Researcher: The target is the PucR C-terminal helix-turn-helix domain-containing protein from Selenomonas ruminantium.

Target sequence: MSLGRFHHPENGITCYEDLGVLKLLSHIRIEELDDFVQETLGPLVAYDDANKTDYLRTLEIYFQENESLPKAAERMFIHANTLRNRLKKIQDVLGVDLNRADRRVRFYVACQALRIIQHP

Starting nanobody, numbered sequentially: QVQLVESGGGLVQAGGTLKLSCAASGSISRFKQLAWYRQAPGKQRELVASILSDGITVYADSVKGRFTISKDNAENTLYLRMNSLKPEDTAVYYCKAARSMPRPGLDYWGQGTQVTVSS

This is the structural model for those sequences.
Amino acid sequence: MSLGRFHHPENGITCYEDLGVLKLLSHIRIEELDDFVQETLGPLVAYDDANKTDYLRTLEIYFQENESLPKAAERMFIHANTLRNRLKKIQDVLGVDLNRADRRVRFYVACQALRIIQHP
Amino acid sequence: QVQLVESGGGLVQAGGTLKLSCAASGSISRFKQLAWYRQAPGKQRELVASILSDGITVYADSVKGRFTISKDNAENTLYLRMNSLKPEDTAVYYCKAARSMPRPGLDYWGQGTQVTVSS
Repeated sequence: MSLGRFHHPENGITCYEDLGVLKLLSHIRIEELDDFVQETLGPLVAYDDANKTDYLRTLEIYFQENESLPKAAERMFIHANTLRNRLKKIQDVLGVDLNRADRRVRFYVACQALRIIQHP
Repeated sequence: QVQLVESGGGLVQAGGTLKLSCAASGSISRFKQLAWYRQAPGKQRELVASILSDGITVYADSVKGRFTISKDNAENTLYLRMNSLKPEDTAVYYCKAARSMPRPGLDYWGQGTQVTVSS
């Protein structure tokens, strides 16, 4: 299984979309991935550093669970209301409405780019 | 290749104001993040305020509304204006310039300036 190292079908993650995005991003220079991640997630990275939160990780898990509040909350061992409040704060910090599909795609791709930067 | 030098620290009464400056030996316009950190005795260094290359500012919740970060690209200087100072703001304040926020090890630090807030 050459394409399965990042995702497992039993986790509910969309394997083809994730693998295709990761494949495209893997051909991009790391400096360009850094720039994209900084422009997209920079405010959240800084917020987590300043306030000792892990909201960036929260956003990553939310996307990994196909934006399912119940599944992401269960995986994080928190109540769904807690996750909902974290997502509201994340949107506030990023200045974005994650209910818009064009915004979700940008932030999803930024999370994938971050995984490549962390696992070069 | 960039040296950062902080100034403007000192002793101030609670409720007072200080303005910190961080002079850079070269252009600050290429950095993705400019930031102020602080470290109190026996504590870990913590981010106080950050200004990103697109102008977005981020603050620790403990200082939001009291501190203002700003920069002057022409003077290659980063500032922190601190209002309504409290004894718990007592710390050494460090200036940081980072070329990448996601990857560590691409940043420059100043030597620090002491801020002491007396009650």

Modeller: All structures and binding effects here are computed predictions, not experimental findings.

Researcher: The first trial is Lys32Phe/Ser100Lys/Met101Asn/Arg103Gly. In the binder's CDR1, Lys32 salt-bridges to target Asp35. In CDR3, Ser100 grazes target Asp34, Met101 lies against Gln38, Gly42, Val45 and Ala46, and Arg103 contacts Ile30 and Ile117 while pairing with Asp34. Would this disrupt binding?

Modeller: Yes, predicted binding is severely disrupted, and no reliable pose emerges. Losing two salt bridges and the methionine's packing could explain it, but no single mutation can be blamed.

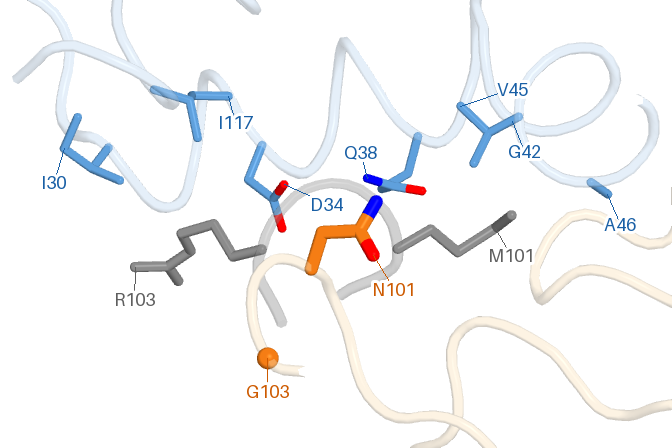
Met101Asn/Arg103Gly near target Ile30, Asp34, Gln38 and Val45, with old side chains gray, new ones orange and target residues blue. These views use one predicted model apiece and draw its polar contacts as dashes; a bond that most other predictions lack is treated as absent in the text.

Researcher: Met101Tyr alone replaces the flexible side chain lying along target Gln38 to Ala46. Where does it land relative to the baseline, still the starting design?

Modeller: Above it in predicted binding, so it becomes the baseline. Tyr101 packs against target Ala46, hydrogen-bonds to its backbone and makes a backbone hydrogen bond with Gln38. Adding polar bonds while keeping some packing probably helps.

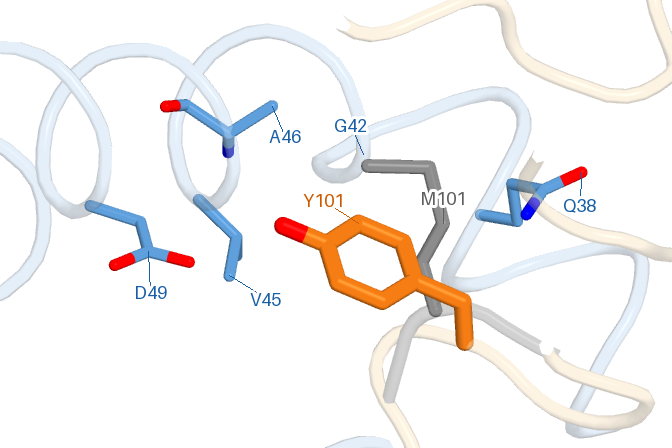
Met101Tyr beside target Gln38, Gly42, Val45 and Ala46.

Researcher: Consider Leu52Phe in CDR2, where the leucine rests on target Gly42 and Pro43. Does it raise, lower or preserve binding?

Modeller: It raises predicted binding and is carried forward. Phe52 keeps both contacts and reaches target Ala46. Glycine, proline and alanine leave a shallow helical surface that a flat ring plausibly covers better. Binder Lys32 also switches its salt bridge from target Asp35 to Glu39.

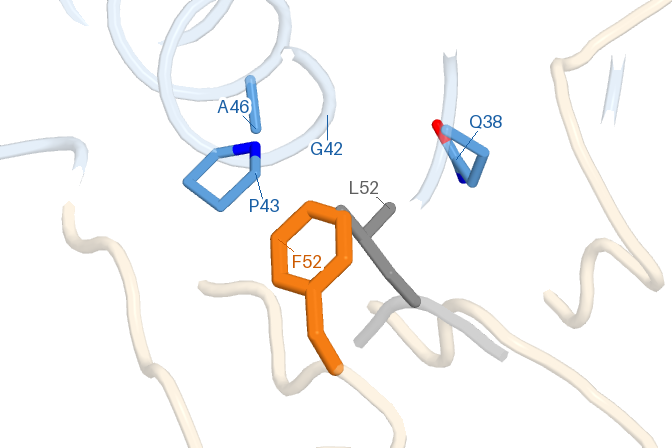
Leu52Phe over target Gly42, Pro43 and Ala46.

Researcher: Arg103Leu replaces the arginine that touches target Ile30 and pairs with Asp34. True or false: this variant binds less tightly than the baseline.

Modeller: True, it is predicted to bind much less tightly. Leu103 touches target Asp34 but cannot form a salt bridge, and binder Ser100 loses its hydrogen bonds to the backbone of target Asp34 and Asp35. The charge pair probably anchors this loop.

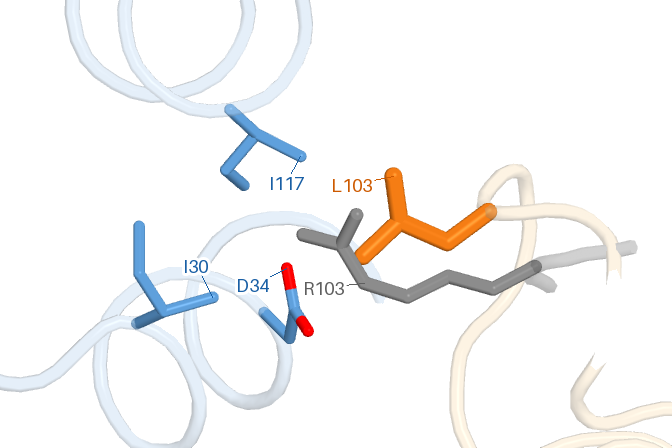
Arg103Leu near target Ile30, Asp34 and Ile117.

Researcher: Pro102Leu changes a CDR3 residue that now only brushes target Gln38. My claim is that variant and baseline bind about equally. True or false?

Modeller: False; the variant binds far worse in the prediction. Leu102 reaches target Leu114, but binder Ser100 loses the same bonds to the target backbone, and binder Gln33 loses one to Gln38. With tyrosine at 101, the loop may depend on proline's rigidity.

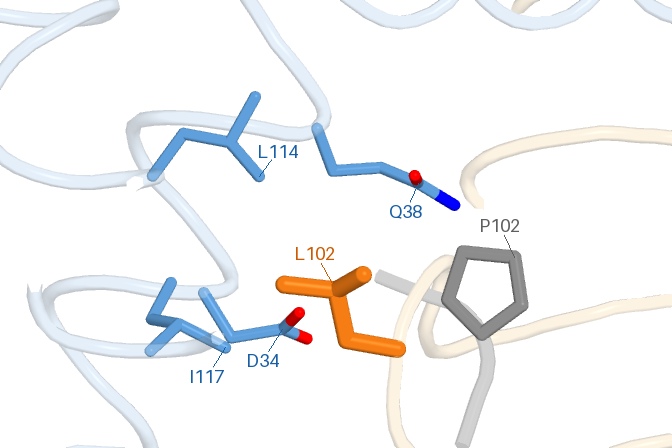
Pro102Leu near target Gln38, Leu114 and Ile117.

Researcher: Ser50Thr alters a CDR2 residue that hardly meets target Ala46. Tell me whether it gains or loses affinity.

Modeller: Neither; predicted affinity is about unchanged, and the baseline stays. Thr50 has the same marginal contact, so its extra methyl group seems to fit without contributing.

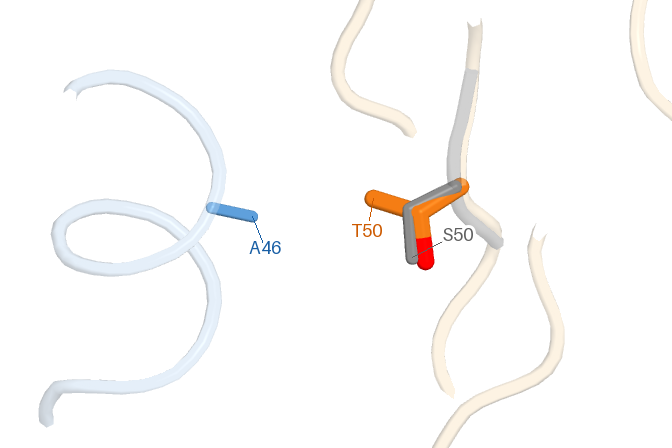
Ser50Thr beside target Ala46.

Researcher: Next is Lys32Ile/Phe52Tyr/Ser100Tyr/Tyr101Phe. Binder Lys32 pairs with target Glu39, Phe52 covers Gly42, Pro43 and Ala46, and Ser100 hydrogen-bonds to Asp34 and Asp35. In the current model, Tyr101 sits against target Asp34, Val37, Leu114 and Ile117 and bonds to Gln118. Would these mutations disrupt binding?

Modeller: Yes, predicted binding falls sharply, with no trustworthy placement of the nanobody. The set removes a charge and tyrosine's hydroxyl while putting a large ring in place of a small serine. Any of these could matter.

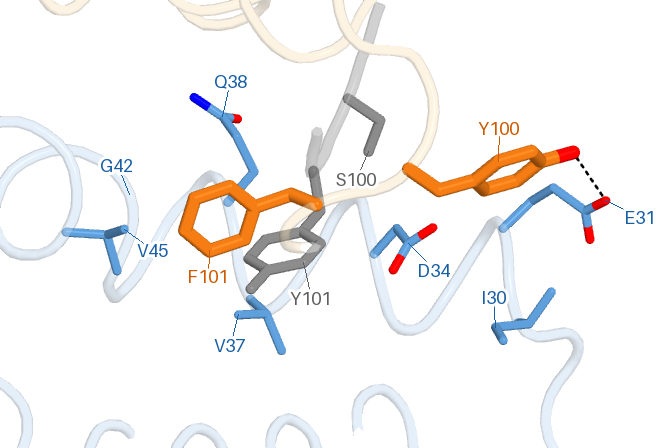
Ser100Tyr/Tyr101Phe near target Glu31, Asp34, Val37 and Gln38.

Researcher: Ser50Pro returns to the serine at the edge of target Ala46. Where does it land against the baseline?

Modeller: Far below it in predicted binding. Pro50 does pack against target Ala46, but binder Tyr37 loses its hydrogen bond to target Asp49, and binder Gln33 its bond to Gln38. Since threonine is tolerated, proline's constrained backbone and missing amide hydrogen may distort the strand.

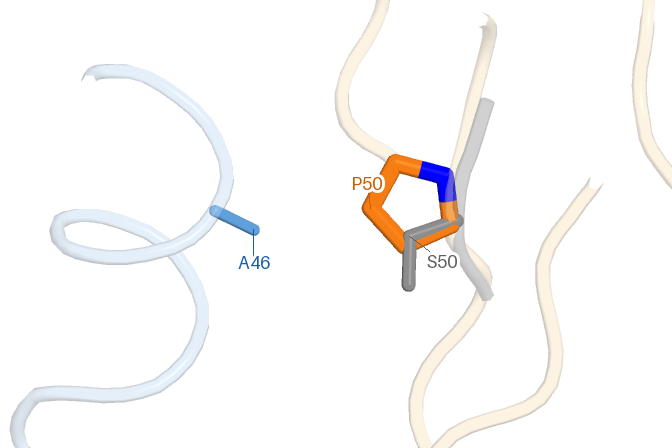
Ser50Pro beside target Ala46.

Researcher: Consider Tyr101Ile, replacing the ring that contacts target Asp34, Val37, Leu114 and Ile117 and bonds to Gln118. Is binding raised, lowered or preserved?

Modeller: Lowered, by a large predicted margin. Ile101 lies against target Gln38, Gly42 and Val45 instead, and binder Ser100 loses hydrogen bonds to Asp34 and Asp35. A branched side chain with no polar tip may hold this loop poorly.

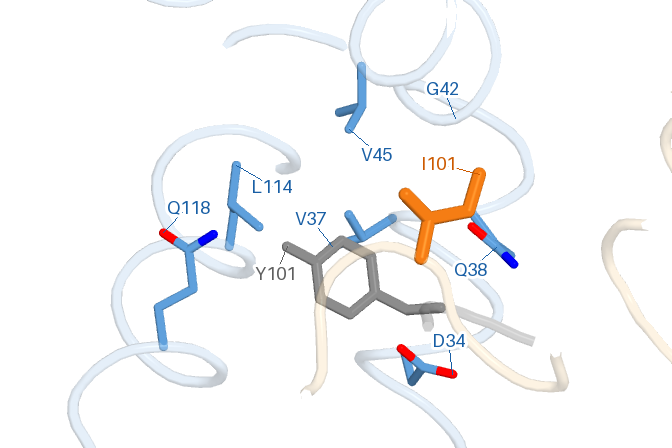
Tyr101Ile among target Val37, Gln38, Gly42, Val45 and Leu114.

Researcher: Arg103Tyr puts an aromatic ring where arginine meets target Ile30 and Asp34. True or false: it binds less tightly than the baseline.

Modeller: True, much less tightly by prediction, and no dependable pose is found. Leucine and tyrosine both fare badly here, suggesting that bulk cannot replace a positive charge facing target Asp34.

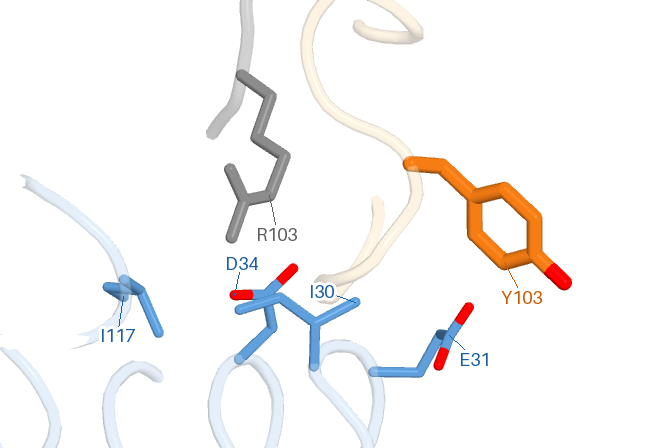
Arg103Tyr laid onto the earlier design's pose, near target Ile30, Glu31 and Asp34.

Researcher: Now take Ser53Asn/Arg99Leu/Tyr101Gln/Pro102Leu. Ser53 in CDR2 has no lasting target contact. In CDR3, Arg99 skims target Asp35, Pro102 skims Gln38, and Tyr101 occupies the patch around Val37, Leu114 and Ile117. I claim this binds about as well as the baseline. True or false?

Modeller: False; it is predicted to bind better, and all four mutations enter the baseline. Gln101 hydrogen-bonds to target Gln38 and the backbone of Gly42 and Ala46. Leu102 packs against target Val37, Gln38, Val45, Leu114 and Ile117, while Asn53 and Leu99 make little or no contact. Pro102Leu alone was harmful, so context matters. Glutamine may leave room for leucine in the hydrophobic patch that tyrosine occupied, though this trial cannot apportion credit.

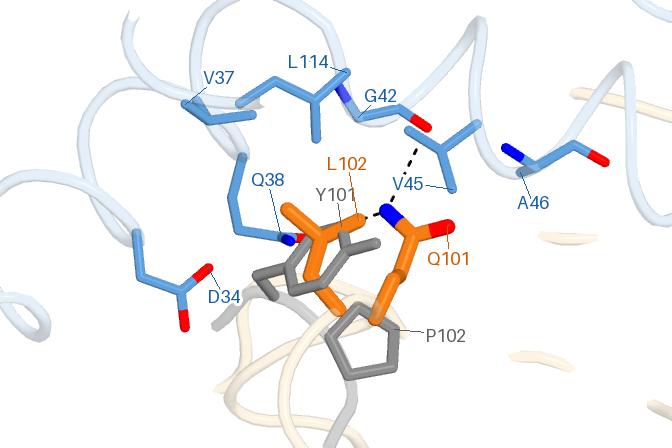
Tyr101Gln/Pro102Leu near target Val37, Gln38, Val45 and Leu114, with the old binder laid onto the new pose.

Researcher: Leu106Ile changes a CDR3 residue in faint contact with target Asp34. Does it gain or lose affinity?

Modeller: It loses predicted affinity, so the baseline stands. Ile106 makes no consistent target contact, but so small a change at the interface does not explain the drop.

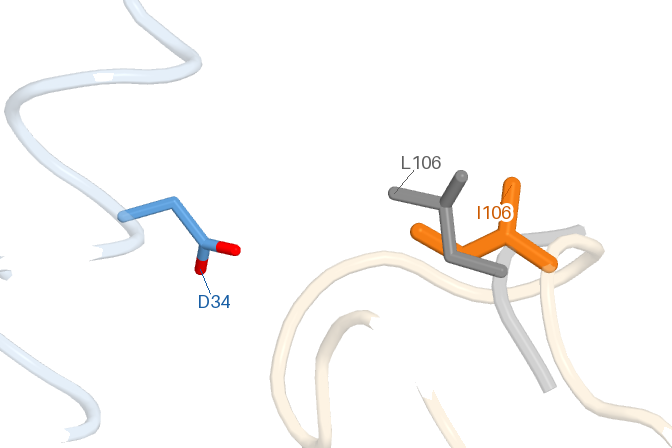
Leu106Ile near target Asp34.

Researcher: In Gln33Glu/Phe52Leu/Leu102Phe/Asp107Glu, CDR1's Gln33 only grazes target Ala46, and CDR3's Asp107 has no stable contact. Phe52 covers target Gly42, Pro43 and Ala46, and Leu102 fills the hydrophobic patch. Would this disrupt binding?

Modeller: Yes, predicted binding weakens. Leu52 no longer reaches target Ala46, Phe102 trades Ile117 for Asp34, and binder Lys32 loses its salt bridge to target Glu39. Undoing the helpful Leu52Phe probably contributes, but the effect of Phe102 cannot be separated out.

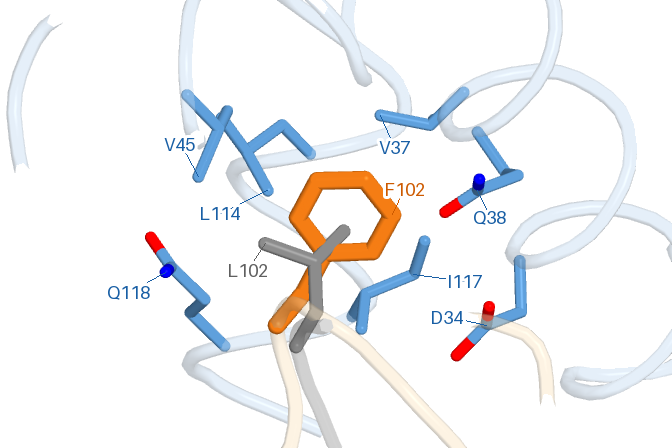
Leu102Phe among target Asp34, Val37, Val45, Leu114 and Ile117.

Researcher: Ser100His enlarges the residue that hydrogen-bonds to target Asp34. Where does it land relative to the baseline?

Modeller: Far below, according to the prediction. His100 still bonds to target Asp34, but binder Gln101 loses its bond to the Ala46 backbone, and Leu102 loses contact with Gln38. The larger ring probably pushes its neighbours out of position.

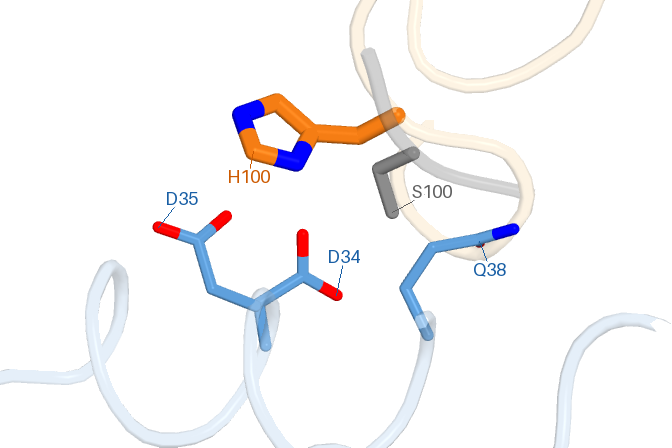
Ser100His near target Asp34, Asp35 and Gln38.

Researcher: Consider Ile56Trp in CDR2, where isoleucine leans on target Pro43. Does it raise, lower or preserve binding?

Modeller: It preserves predicted binding and is not adopted. Trp56 keeps target Pro43, adds Leu94 and Gly95, and hydrogen-bonds to the Val93 backbone. However, binder Phe52 loses target Ala46, and Gln101 loses some of its hold on Gln38. The gains and losses may cancel.

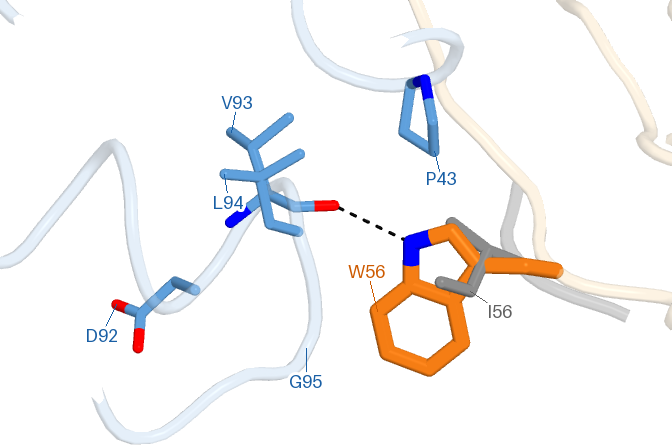
Ile56Trp near target Pro43, Val93, Leu94 and Gly95.

Researcher: In Ser50Ala/Ile56Ala/Ser100Tyr/Leu106Phe, binder Ser50 and Leu106 lightly touch target Ala46 and Asp34 respectively, Ile56 rests on Pro43, and Ser100 bonds to Asp34. True or false: the variant binds less tightly than the baseline.

Modeller: True, its predicted binding is far weaker. Ala50 stays marginal, while Ala56 and Phe106 make no persistent contact. Tyr100 lies against target Glu31 and Asp34 without serine's hydrogen bond, and binder Lys32 loses its pairing with Glu39. Crowding at 100 would fit the histidine result, but it is not isolated here.

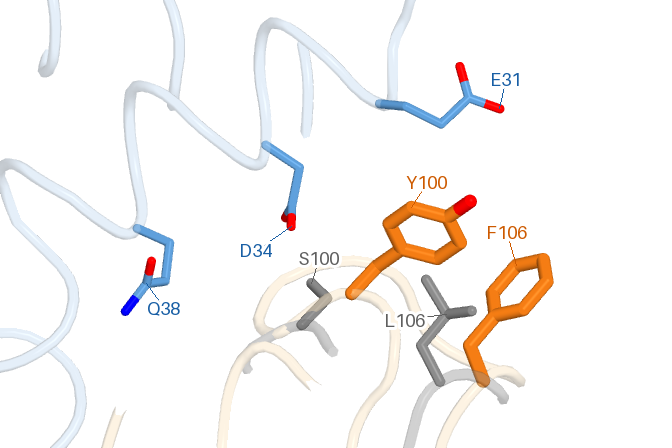
Ser100Tyr/Leu106Phe near target Glu31, Asp34 and Gln38.

Researcher: Leu102Pro restores the original residue where leucine touches target Val37, Gln38, Val45, Leu114 and Ile117. My claim is that it binds about as well as the baseline. True or false?

Modeller: False; it binds far worse in the model. Pro102 packs only against target Asp34, leaving the hydrophobic patch, and binder Gln101 loses a hydrogen bond to Gln38. This isolates leucine's value in the present loop, although proline was preferred when tyrosine sat at 101.

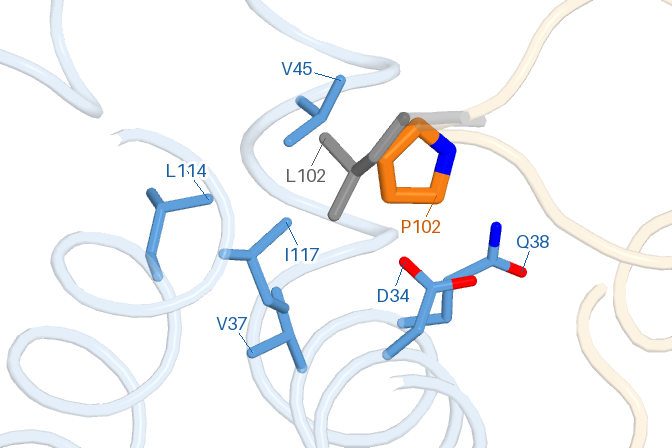
Leu102Pro near target Asp34, Val37, Val45, Leu114 and Ile117.

Researcher: Which design is best overall?

Modeller: The one carrying Leu52Phe/Ser53Asn/Arg99Leu/Met101Gln/Pro102Leu relative to the start. It is predicted to bind far better than the starting nanobody, with a confidently modelled interface.

Final sequence: QVQLVESGGGLVQAGGTLKLSCAASGSISRFKQLAWYRQAPGKQRELVASIFNDGITVYADSVKGRFTISKDNAENTLYLRMNSLKPEDTAVYYCKAALSQLRPGLDYWGQGTQVTVSS

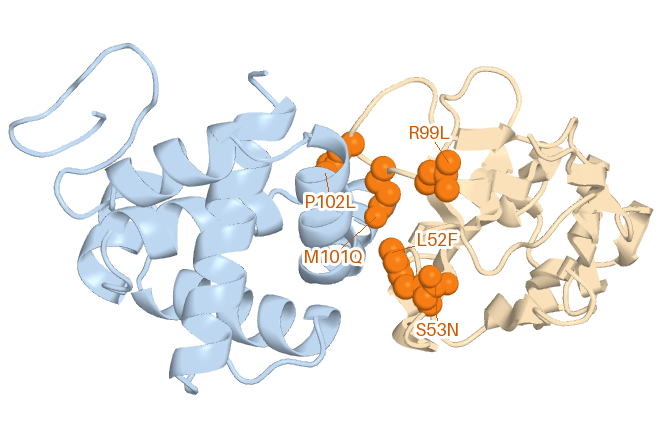
The whole final complex, with the target pale blue, the binder pale orange and side chains that differ from the start as orange spheres.

Researcher: What does this target want from a binder?

Modeller: The predictions favor a CDR3 with a small polar serine at 100 and a positive arginine at 103, both facing target Asp34. Between them, glutamine at 101 bonds along the target helix from Gln38 to Ala46, and leucine at 102 fills the patch formed by Val37, Val45, Leu114 and Ile117. Positions 101 and 102 are best chosen together.

They also favor phenylalanine at binder position 52, over target Gly42, Pro43 and Ala46, and accept either isoleucine or tryptophan at 56. Binder Lys32 pairs with target Asp35 and Glu39, though it is never mutated alone. Framework Tyr37, Leu47 and Asp61 hold the target stretch from Ala46 to Asn51, but their alternatives are untested.

The models argue against losing the charge at binder position 103, adding bulk at 100, and placing proline at 50 or isoleucine at 101 or 106. A new contact is unlikely to pay off if it dislodges those its neighbours already make.